Mutating a two-helix minibinder against HI0074

A glutamate on one of the target's helices is the landmark of this site, the point where both helices of the starting binder converge. The target is HI0074, a nucleotidyltransferase substrate binding protein from Cellulosilyticum, possibly represented here by a single domain, and the binder has 89 residues. All structures and all changes in binding came from computer prediction, with nothing measured at the bench.

Target sequence: METTFCREGKSLSYAELTQMLGNMIEKNILGELDQEALEKFYLRLFETTYAKIRDYLELKNYKVVNYRQGLLTASQVKLITKPEVWYEALERKNLIDQGKTTDHLRRFIIDTYYEEMRVLLSVLGEK

Starting binder: MSKKEKEKEKRILEAKKEIKDIAFDKLKAKVRIVMSADRIKELKKKGKPEDEEEIKELEKVHNEAKADYKKYTKKYAEAKKELKEIEAE

Backbone model:
């Protein structure tokens, strides 16, 4: 089970997904991905991450009406500390949703987005 | 856009979705290959006799993942070819 990317029939938790991504980076799995797999994997990362942000904000009685507003609110309450990274992450998601290319996605995930996911995990106090 | 052109566009979108699904299955198989290999290496380095059954089970998982990866690699190539044929119609 520990060697499985995703458990059959169940979504990974945010903490599990973050750990899995770390393992994939360490083993250089991302470097060999077909573009379609990389993009689908990125969308999974973003949606799972954003769901945690939205859930936290709603638990704290903030109304979340769209992705951009949710990220702004998250920055204002210091749930995220580098809002420019998250705005770039949203832009990249939107390009993929539109069927457009987004340059250097692999490097963005490895060098930038993974660290922001780890920081968010720490702020949320999840293991 | 004519009825024929709308139907072709639908076929293109479905083919692209199939490619994405196959590519993701291929990724899942790759993860299993790498992670099982890493765990096997770790257990063999320790050399504990009580780990022999776990190693055998991991070798089975590893071999199944390699077979899956080969299968999805072939299916990925076939799906890409199918899309090109549809686009050329």
């Amino acid at each position: 089970m520990e060697t499985t990317f995703c458990r059959e029939g169940k979504s990974l938790s945010y903490a599990e997904l973050t750990q899995m991504l770390g393992n994939m980076i360490e083993k250089n799995i991302l470097g060999e991905l077909d573009q379609e797999a990389l993009e689908k994997f990125y969308l999974r990362l973003f949606e799972t991450t954003y769901a945690k942000i939205r859930d936290y904000l709603e638990l704290k009685n903030y109304k979340v009406v769209n992705y951009r507003q949710g990220l702004l609110t998250a920055s204002q309450v210091k749930l995220i500390t580098k809002p420019e990274v998250w705005y770039e992450a949203l832009e990249r998601k939107n390009l993929i949703d539109q069927g457009k290319t987004t340059d250097h996605l692999r490097r963005f995930i490895i060098d930038t987005y993974y660290e922001e996911m780890r920081v968010l995990l720490s702020v949320l106090g999840e293991k | 856009m004519s009825k024929k052109e709308k139907e072709k566009e639908k076929r293109i979108l479905e083919a692209k979705k199939e490619i994405k699904d196959i590519a993701f299955d291929k990724l899942k198989a790759k993860v299993r290959i790498v992670m099982s290999a890493d765990r096997i290496k770790e257990l063999k380095k320790k050399g504990k006799p009580e780990d022999e059954e776990e190693i055998k089970e991991l070798e089975k998982v590893h071999n199944e993942a390699k077979a899956d990866y080969k299968k999805y690699t072939k299916k990925y190539a076939e799906a890409k070819k199918e899309l090109k044929e549809i686009e050329a119609e």

That glutamate is target E36. The binder's first helix ran from it across target F41 and L33 to M24 and I29, making salt bridges with target K40, D34 and K27, while the second helix reached it through binder Y76 and K80. Each variant was made from, and compared with, the best design so far, called the parent. All mutations are in the binder.

The first variant carried K30W, replacing a first-helix lysine that only grazed target I29 and E32. It scored far below the parent, and no reliable binding pose emerged. A rigid indole may not fit at this edge, where lysine can bend away or approach the acidic E32.

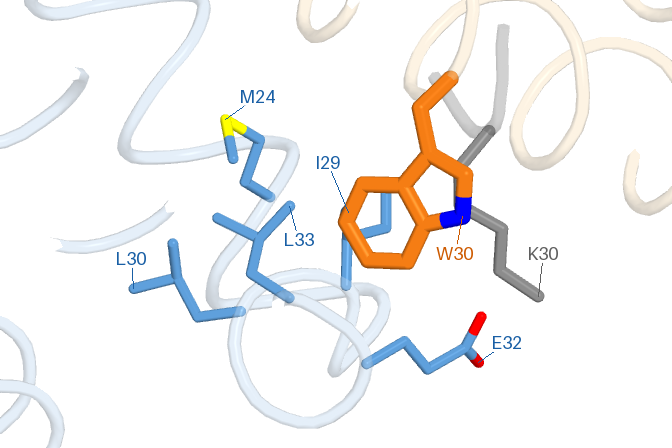
Binder K30W near target I29, E32 and L33, with the old side chain in gray, the new one in orange and target residues in blue. Only one of the repeated predictions is pictured each time, with dashes for its possible hydrogen bonds; some don't hold up in repeat predictions, and the text doesn't count them.

V31Y and E42K came together on the first helix. V31 had rested against target M24 and I29, while E42 had no lasting contact. The pair was predicted to be advantageous and became the parent. Y31 reached target F5, M20, N23 and M24 and hydrogen-bonded to N23; K42 stayed clear of the target. The tyrosine is the likelier contributor, offering a broad ring to the methionines and a hydroxyl to the asparagine, but it was not tested alone.

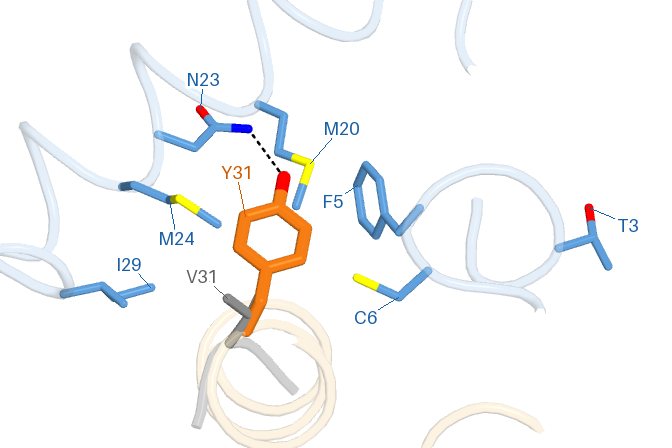
Binder V31Y among target F5, M20, N23 and M24.

A23H was paired with V34D. On the first helix, A23 had lain against target E36 and A37, and V34 against target K27 and I29. The prediction was severely damaging, with no credible pose. Histidine may crowd the close approach of the helices, and aspartate would put a charge against I29, so either could be responsible.

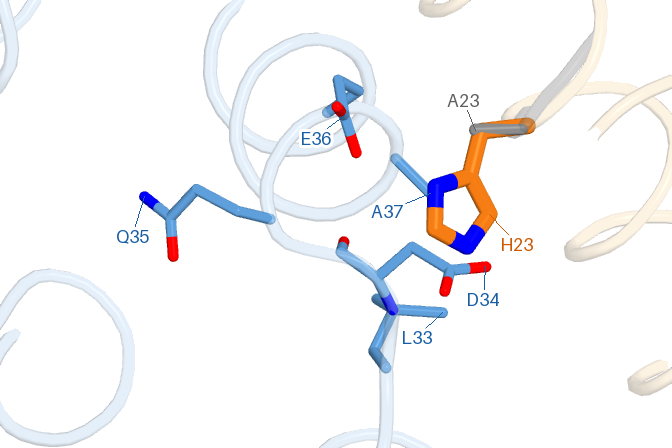
Binder A23H, overlaid on the parent's pose, beside target E36 and A37.

K20R changed a first-helix lysine that touched target E36 and formed a salt bridge with E39. This variant scored above the parent and replaced it. R20 kept both partners and extended to target I96, hydrogen-bonding to its backbone, while binder K16 gained a hydrogen bond to the backbone of target G99 and binder Y72 one to target E8. Arginine's longer reach and extra donors probably suit this cluster of acids and backbone carbonyls.

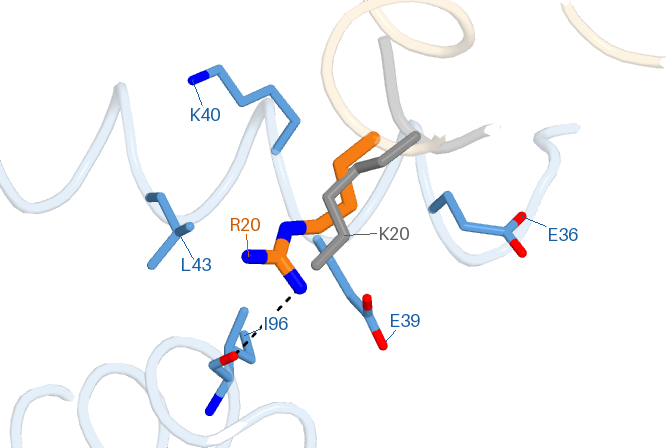
Binder K20R with target E36, E39, K40 and I96.

The next variant combined A23G, K28Y and V61I. A23 had sat against target E36 and A37, K28 had touched target C6, and V61, on the second helix, had no regular partner. Together they were predicted to be advantageous, and all three were carried forward. Y28 hydrogen-bonded to the backbone of target C6 and nestled among C6, R7, G9, L12 and M20. I61 met target F5, and G23 only brushed A37. Binder F24 and L27 now reached target M20, although R20 lost its salt bridge and backbone hydrogen bond. Better packing around the target's N-terminal loop and M20 plausibly outweighed those losses, but the credit cannot be divided among the mutations.

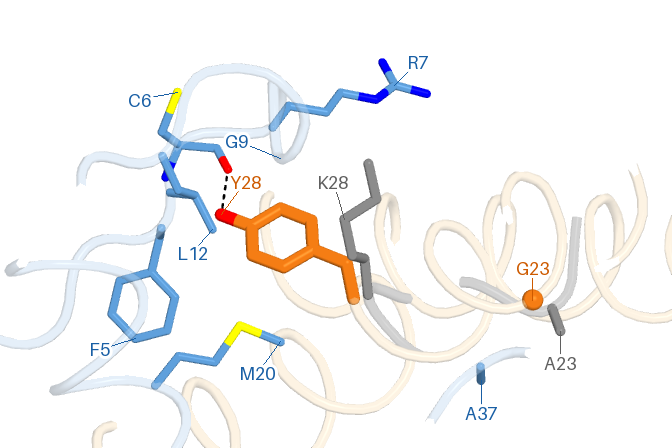
Binder K28Y and A23G with target C6, R7, G9, L12, M20 and A37.

Y31R and M35L altered neighboring turns of the first helix. Y31 had contacted target T3, M20 and M24 and hydrogen-bonded to N23, while M35 lay against target T3, F5, N23 and K27. The variant fell far below the parent and could not be docked with confidence. A charge between the methionines is a likely problem, though leucine's branched shape may also fit poorly.

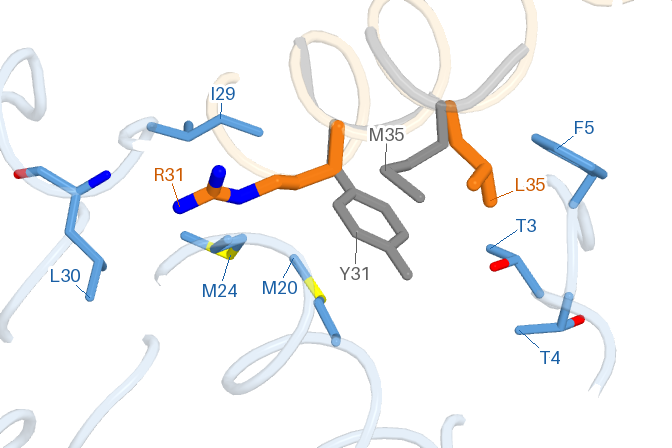
Binder Y31R and M35L, overlaid on the parent's pose, near target T3, F5, M20 and M24.

On the second helix, K80W replaced a lysine salt-bridged to target E36. The mutation was predicted to be damaging. W80 still touched E36 but could not pair with its charge, which suggests that this glutamate is better served by a cation than by bulk.

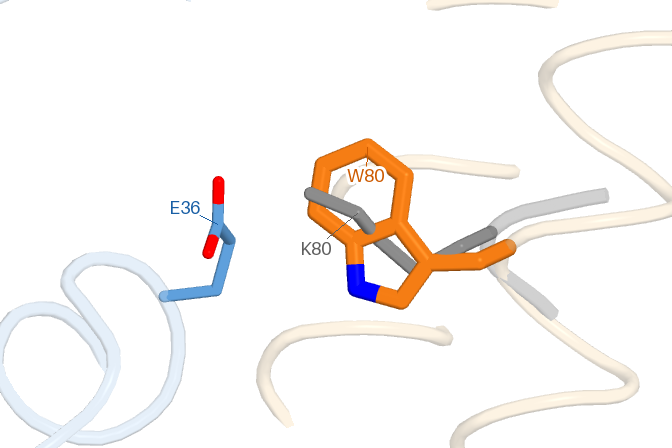
Binder K80W next to target E36.

V34L enlarged the valine lying against target K27 and I29. It was predicted to be tolerated, with no clear gain, so the parent stayed. L34 kept I29 and lost K27; either aliphatic side chain appears adequate to cover the isoleucine.

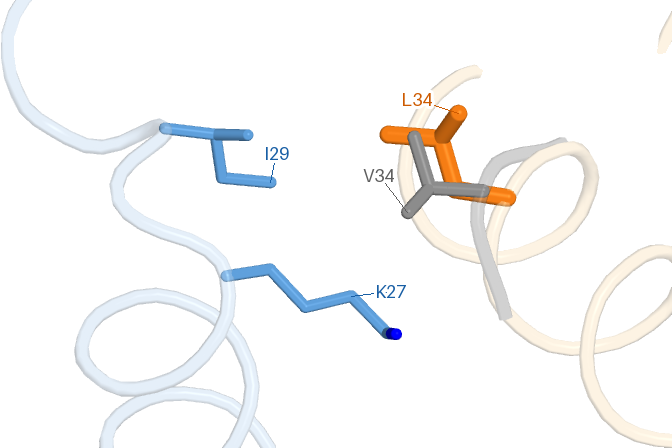
Binder V34L beside target K27 and I29.

K16L, Y28R and D38A were introduced together along the first helix. K16 had hydrogen-bonded to the backbone of target G99, Y28 had filled the space between the N-terminal loop and target M20, and D38 had paired with target K27. This combination scored below the parent. L16 lost contact and A38 scarcely reached K27. R28 hydrogen-bonded to the backbone of target R7 and K10, but left L12 and M20 and came near the like charge of target R44. Each mutation gave something up, so the cost may be shared.

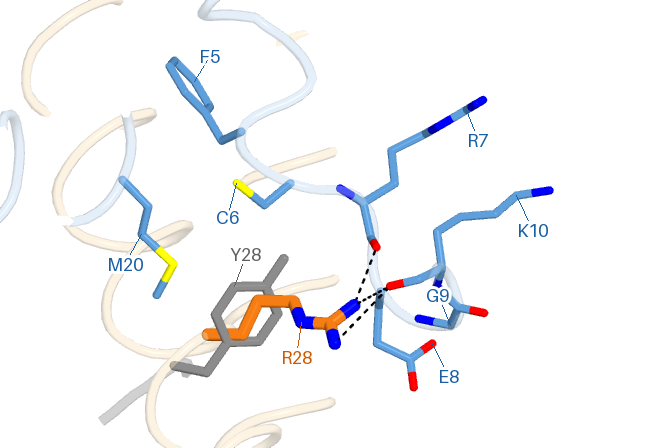
Binder Y28R with target C6, R7, E8, K10 and M20.

Another variant joined D25N, L27Q and E54D. On the first helix, D25 had barely met target K10, and L27 had been lodged among target M20, M24, L33 and F41; E54, on the second, was away from the target. These were predicted to be highly damaging. Q27 retained only L33, N25 grazed target E8, and D54 remained out of contact. A polar amide in the hydrophobic center is the most plausible cause, though it was not isolated.

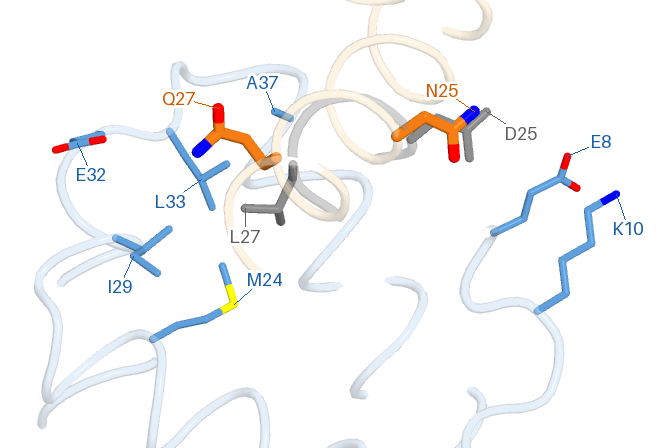
Binder L27Q and D25N near target E8, K10, M24 and L33.

D25W then changed that lightly touching aspartate, near target K10, on its own. The variant ranked below the parent. W25 settled against target E8, but binder F24 and L27 lost target M20, and binder Y28 lost target L12. The new contact seems to have come at the expense of more valuable packing nearby.

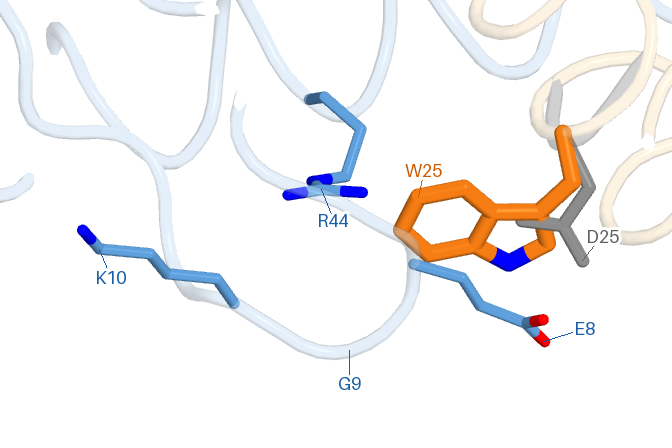
Binder D25W among target E8, G9, K10 and R44.

I61M exchanged the second-helix isoleucine resting on target F5. The score was essentially unchanged and the parent was kept. M61 still touched F5, although binder S36 and L58 no longer did, suggesting some freedom in how that ring is covered.

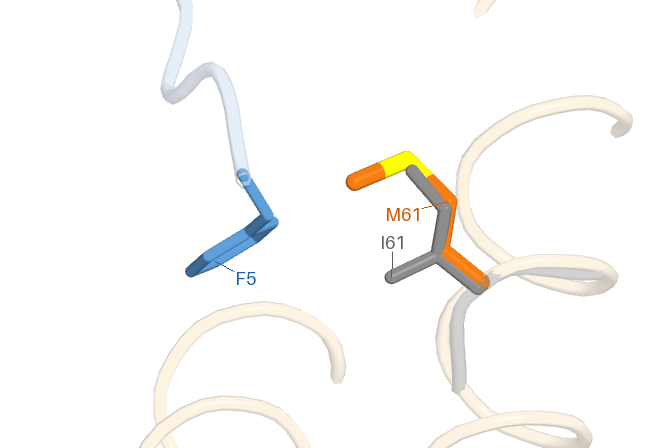
Binder I61M against target F5.

L13Y, R20K and Y31F formed the next variant. L13, early in the first helix, had skimmed target D97, Q98 and G99; R20 had lain along target E36, E39, K40 and I96; and Y31 had packed on the methionines and hydrogen-bonded to target N23. It scored far below the parent. Y13 made no lasting contact, K20 barely reached K40, and F31 kept much of the packing without the hydrogen bond. The lysine reversed a mutation already predicted to help, so it probably contributed; the value of the tyrosine hydroxyl remains unresolved.

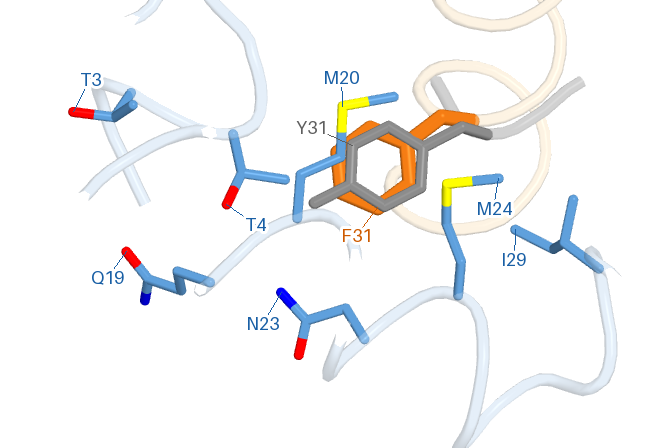
Binder Y31F with target T4, M20, N23 and M24.

D21N removed the charge from a first-helix aspartate salt-bridged to target K40. The prediction was that this would be tolerated, and the parent was retained. N21 hydrogen-bonded to the same lysine, so a neutral acceptor appears sufficient here.

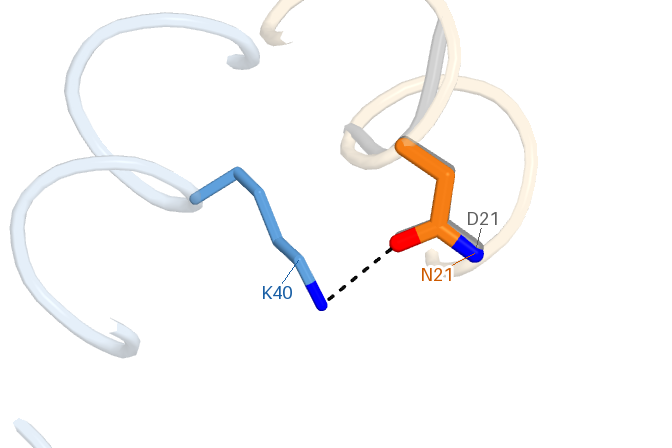
Binder D21N facing target K40.

D25Y was combined with K26L, changing the aspartate near target K10 and the adjacent lysine, which paired with target D34. A large drop below the parent followed. Neither new side chain held a contact, and the packing on target M20 and L12 thinned as it had with D25W. That disturbance and the lost salt bridge may both have counted.

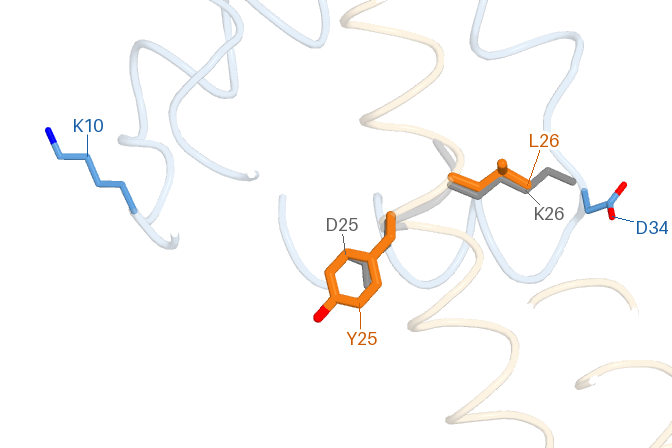
Binder D25Y and K26L with target K10 and D34.

L58I reshaped a second-helix leucine that touched target F5. It scored level with the parent and was not adopted. I58 only brushed the ring, implying that this contact contributes little.

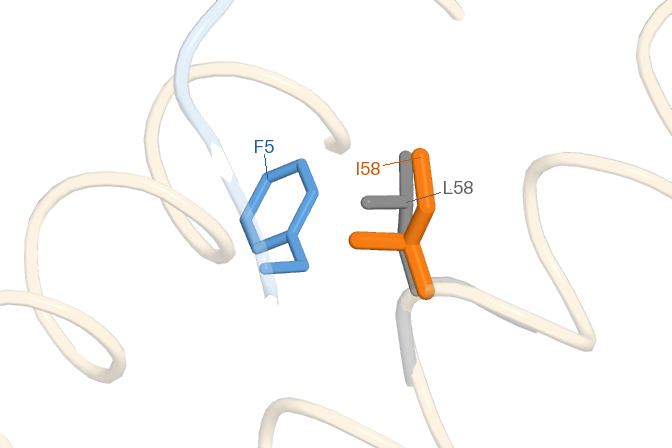
Binder L58I near target F5.

R39W replaced a first-helix arginine that had no consistent target partner. It too was predicted to be tolerated, leaving the parent in place. W39 lay across target M1, E2 and F5, yet the added contact brought no gain, perhaps because a chain end is too mobile to offer a firm surface.

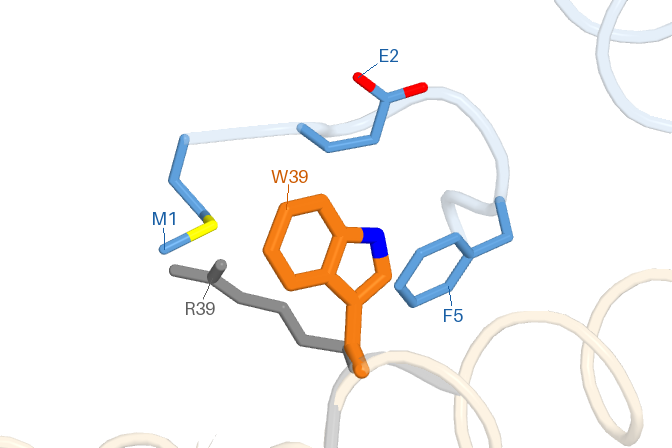
Binder R39W beside target M1, E2 and F5.

K16L and Y28R were also tried with M35I. In the parent, K16 bonded to the backbone of target G99, Y28 sat between the loop and target M20, and M35 touched target T3, F5, N23 and K27. This set was predicted to be strongly damaging. L16 again lost contact, R28 again left L12 and M20, and I35 kept only F5 and N23. The drop exceeded that of the version with D38A, hinting that methionine's length and flexibility matter at 35, although no variant changed it alone.

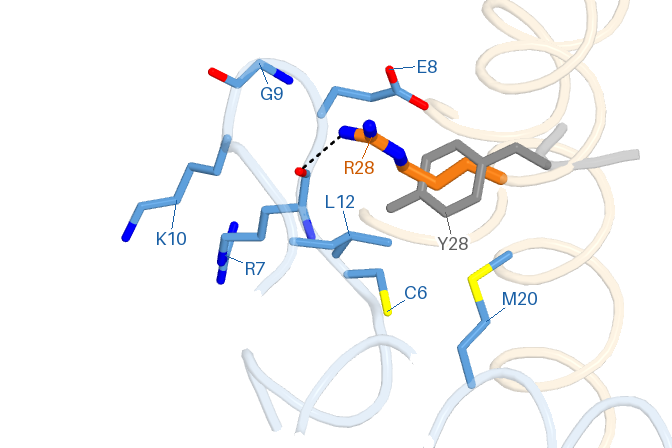
Binder Y28R with target C6, R7, E8, L12 and M20.

The best design overall carried K20R, A23G, K28Y, V31Y, E42K and V61I. It scored far above the starting binder, and its interface was predicted with confidence.

Final binder: MSKKEKEKEKRILEAKKEIRDIGFDKLYAKYRIVMSADRIKKLKKKGKPEDEEEIKELEKIHNEAKADYKKYTKKYAEAKKELKEIEAE

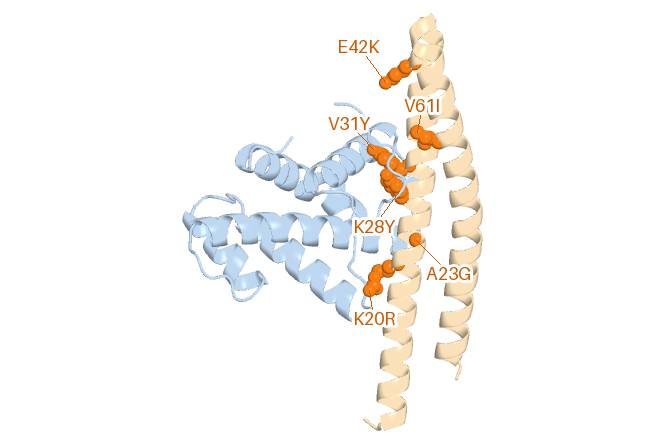
The final complex, with the target in pale blue, the binder in pale orange and side chains that differ from the start as orange spheres.

The predictions favor a hydrophobic center, with binder F24 and L27 covering target M20, M24, L33 and F41, extended by tyrosines at 28 and 31 that both pack and hydrogen-bond, to the C6 backbone and N23 respectively. They favor a small residue at binder position 23, methionine at 35, and aliphatic side chains at 34 and 61 for target I29 and F5. Around the rim they favor binder R20 and K80 at target E36, binder K26 and K30 at target D34 and E32, and an acid or amide at 21 for target K40. Of these, arginine at 20 and lysine at 30 and 80 have the clearest support, since each was tested alone.

The predictions argue against tryptophan at binder positions 25, 30 and 80 and, less certainly because the mutations came in groups, against glutamine at 27, arginine at 28 or 31 and aspartate at 34. Extra bulk at the target's N terminus brought no predicted benefit, and the modelled contacts most worth protecting appear to be those around target M20.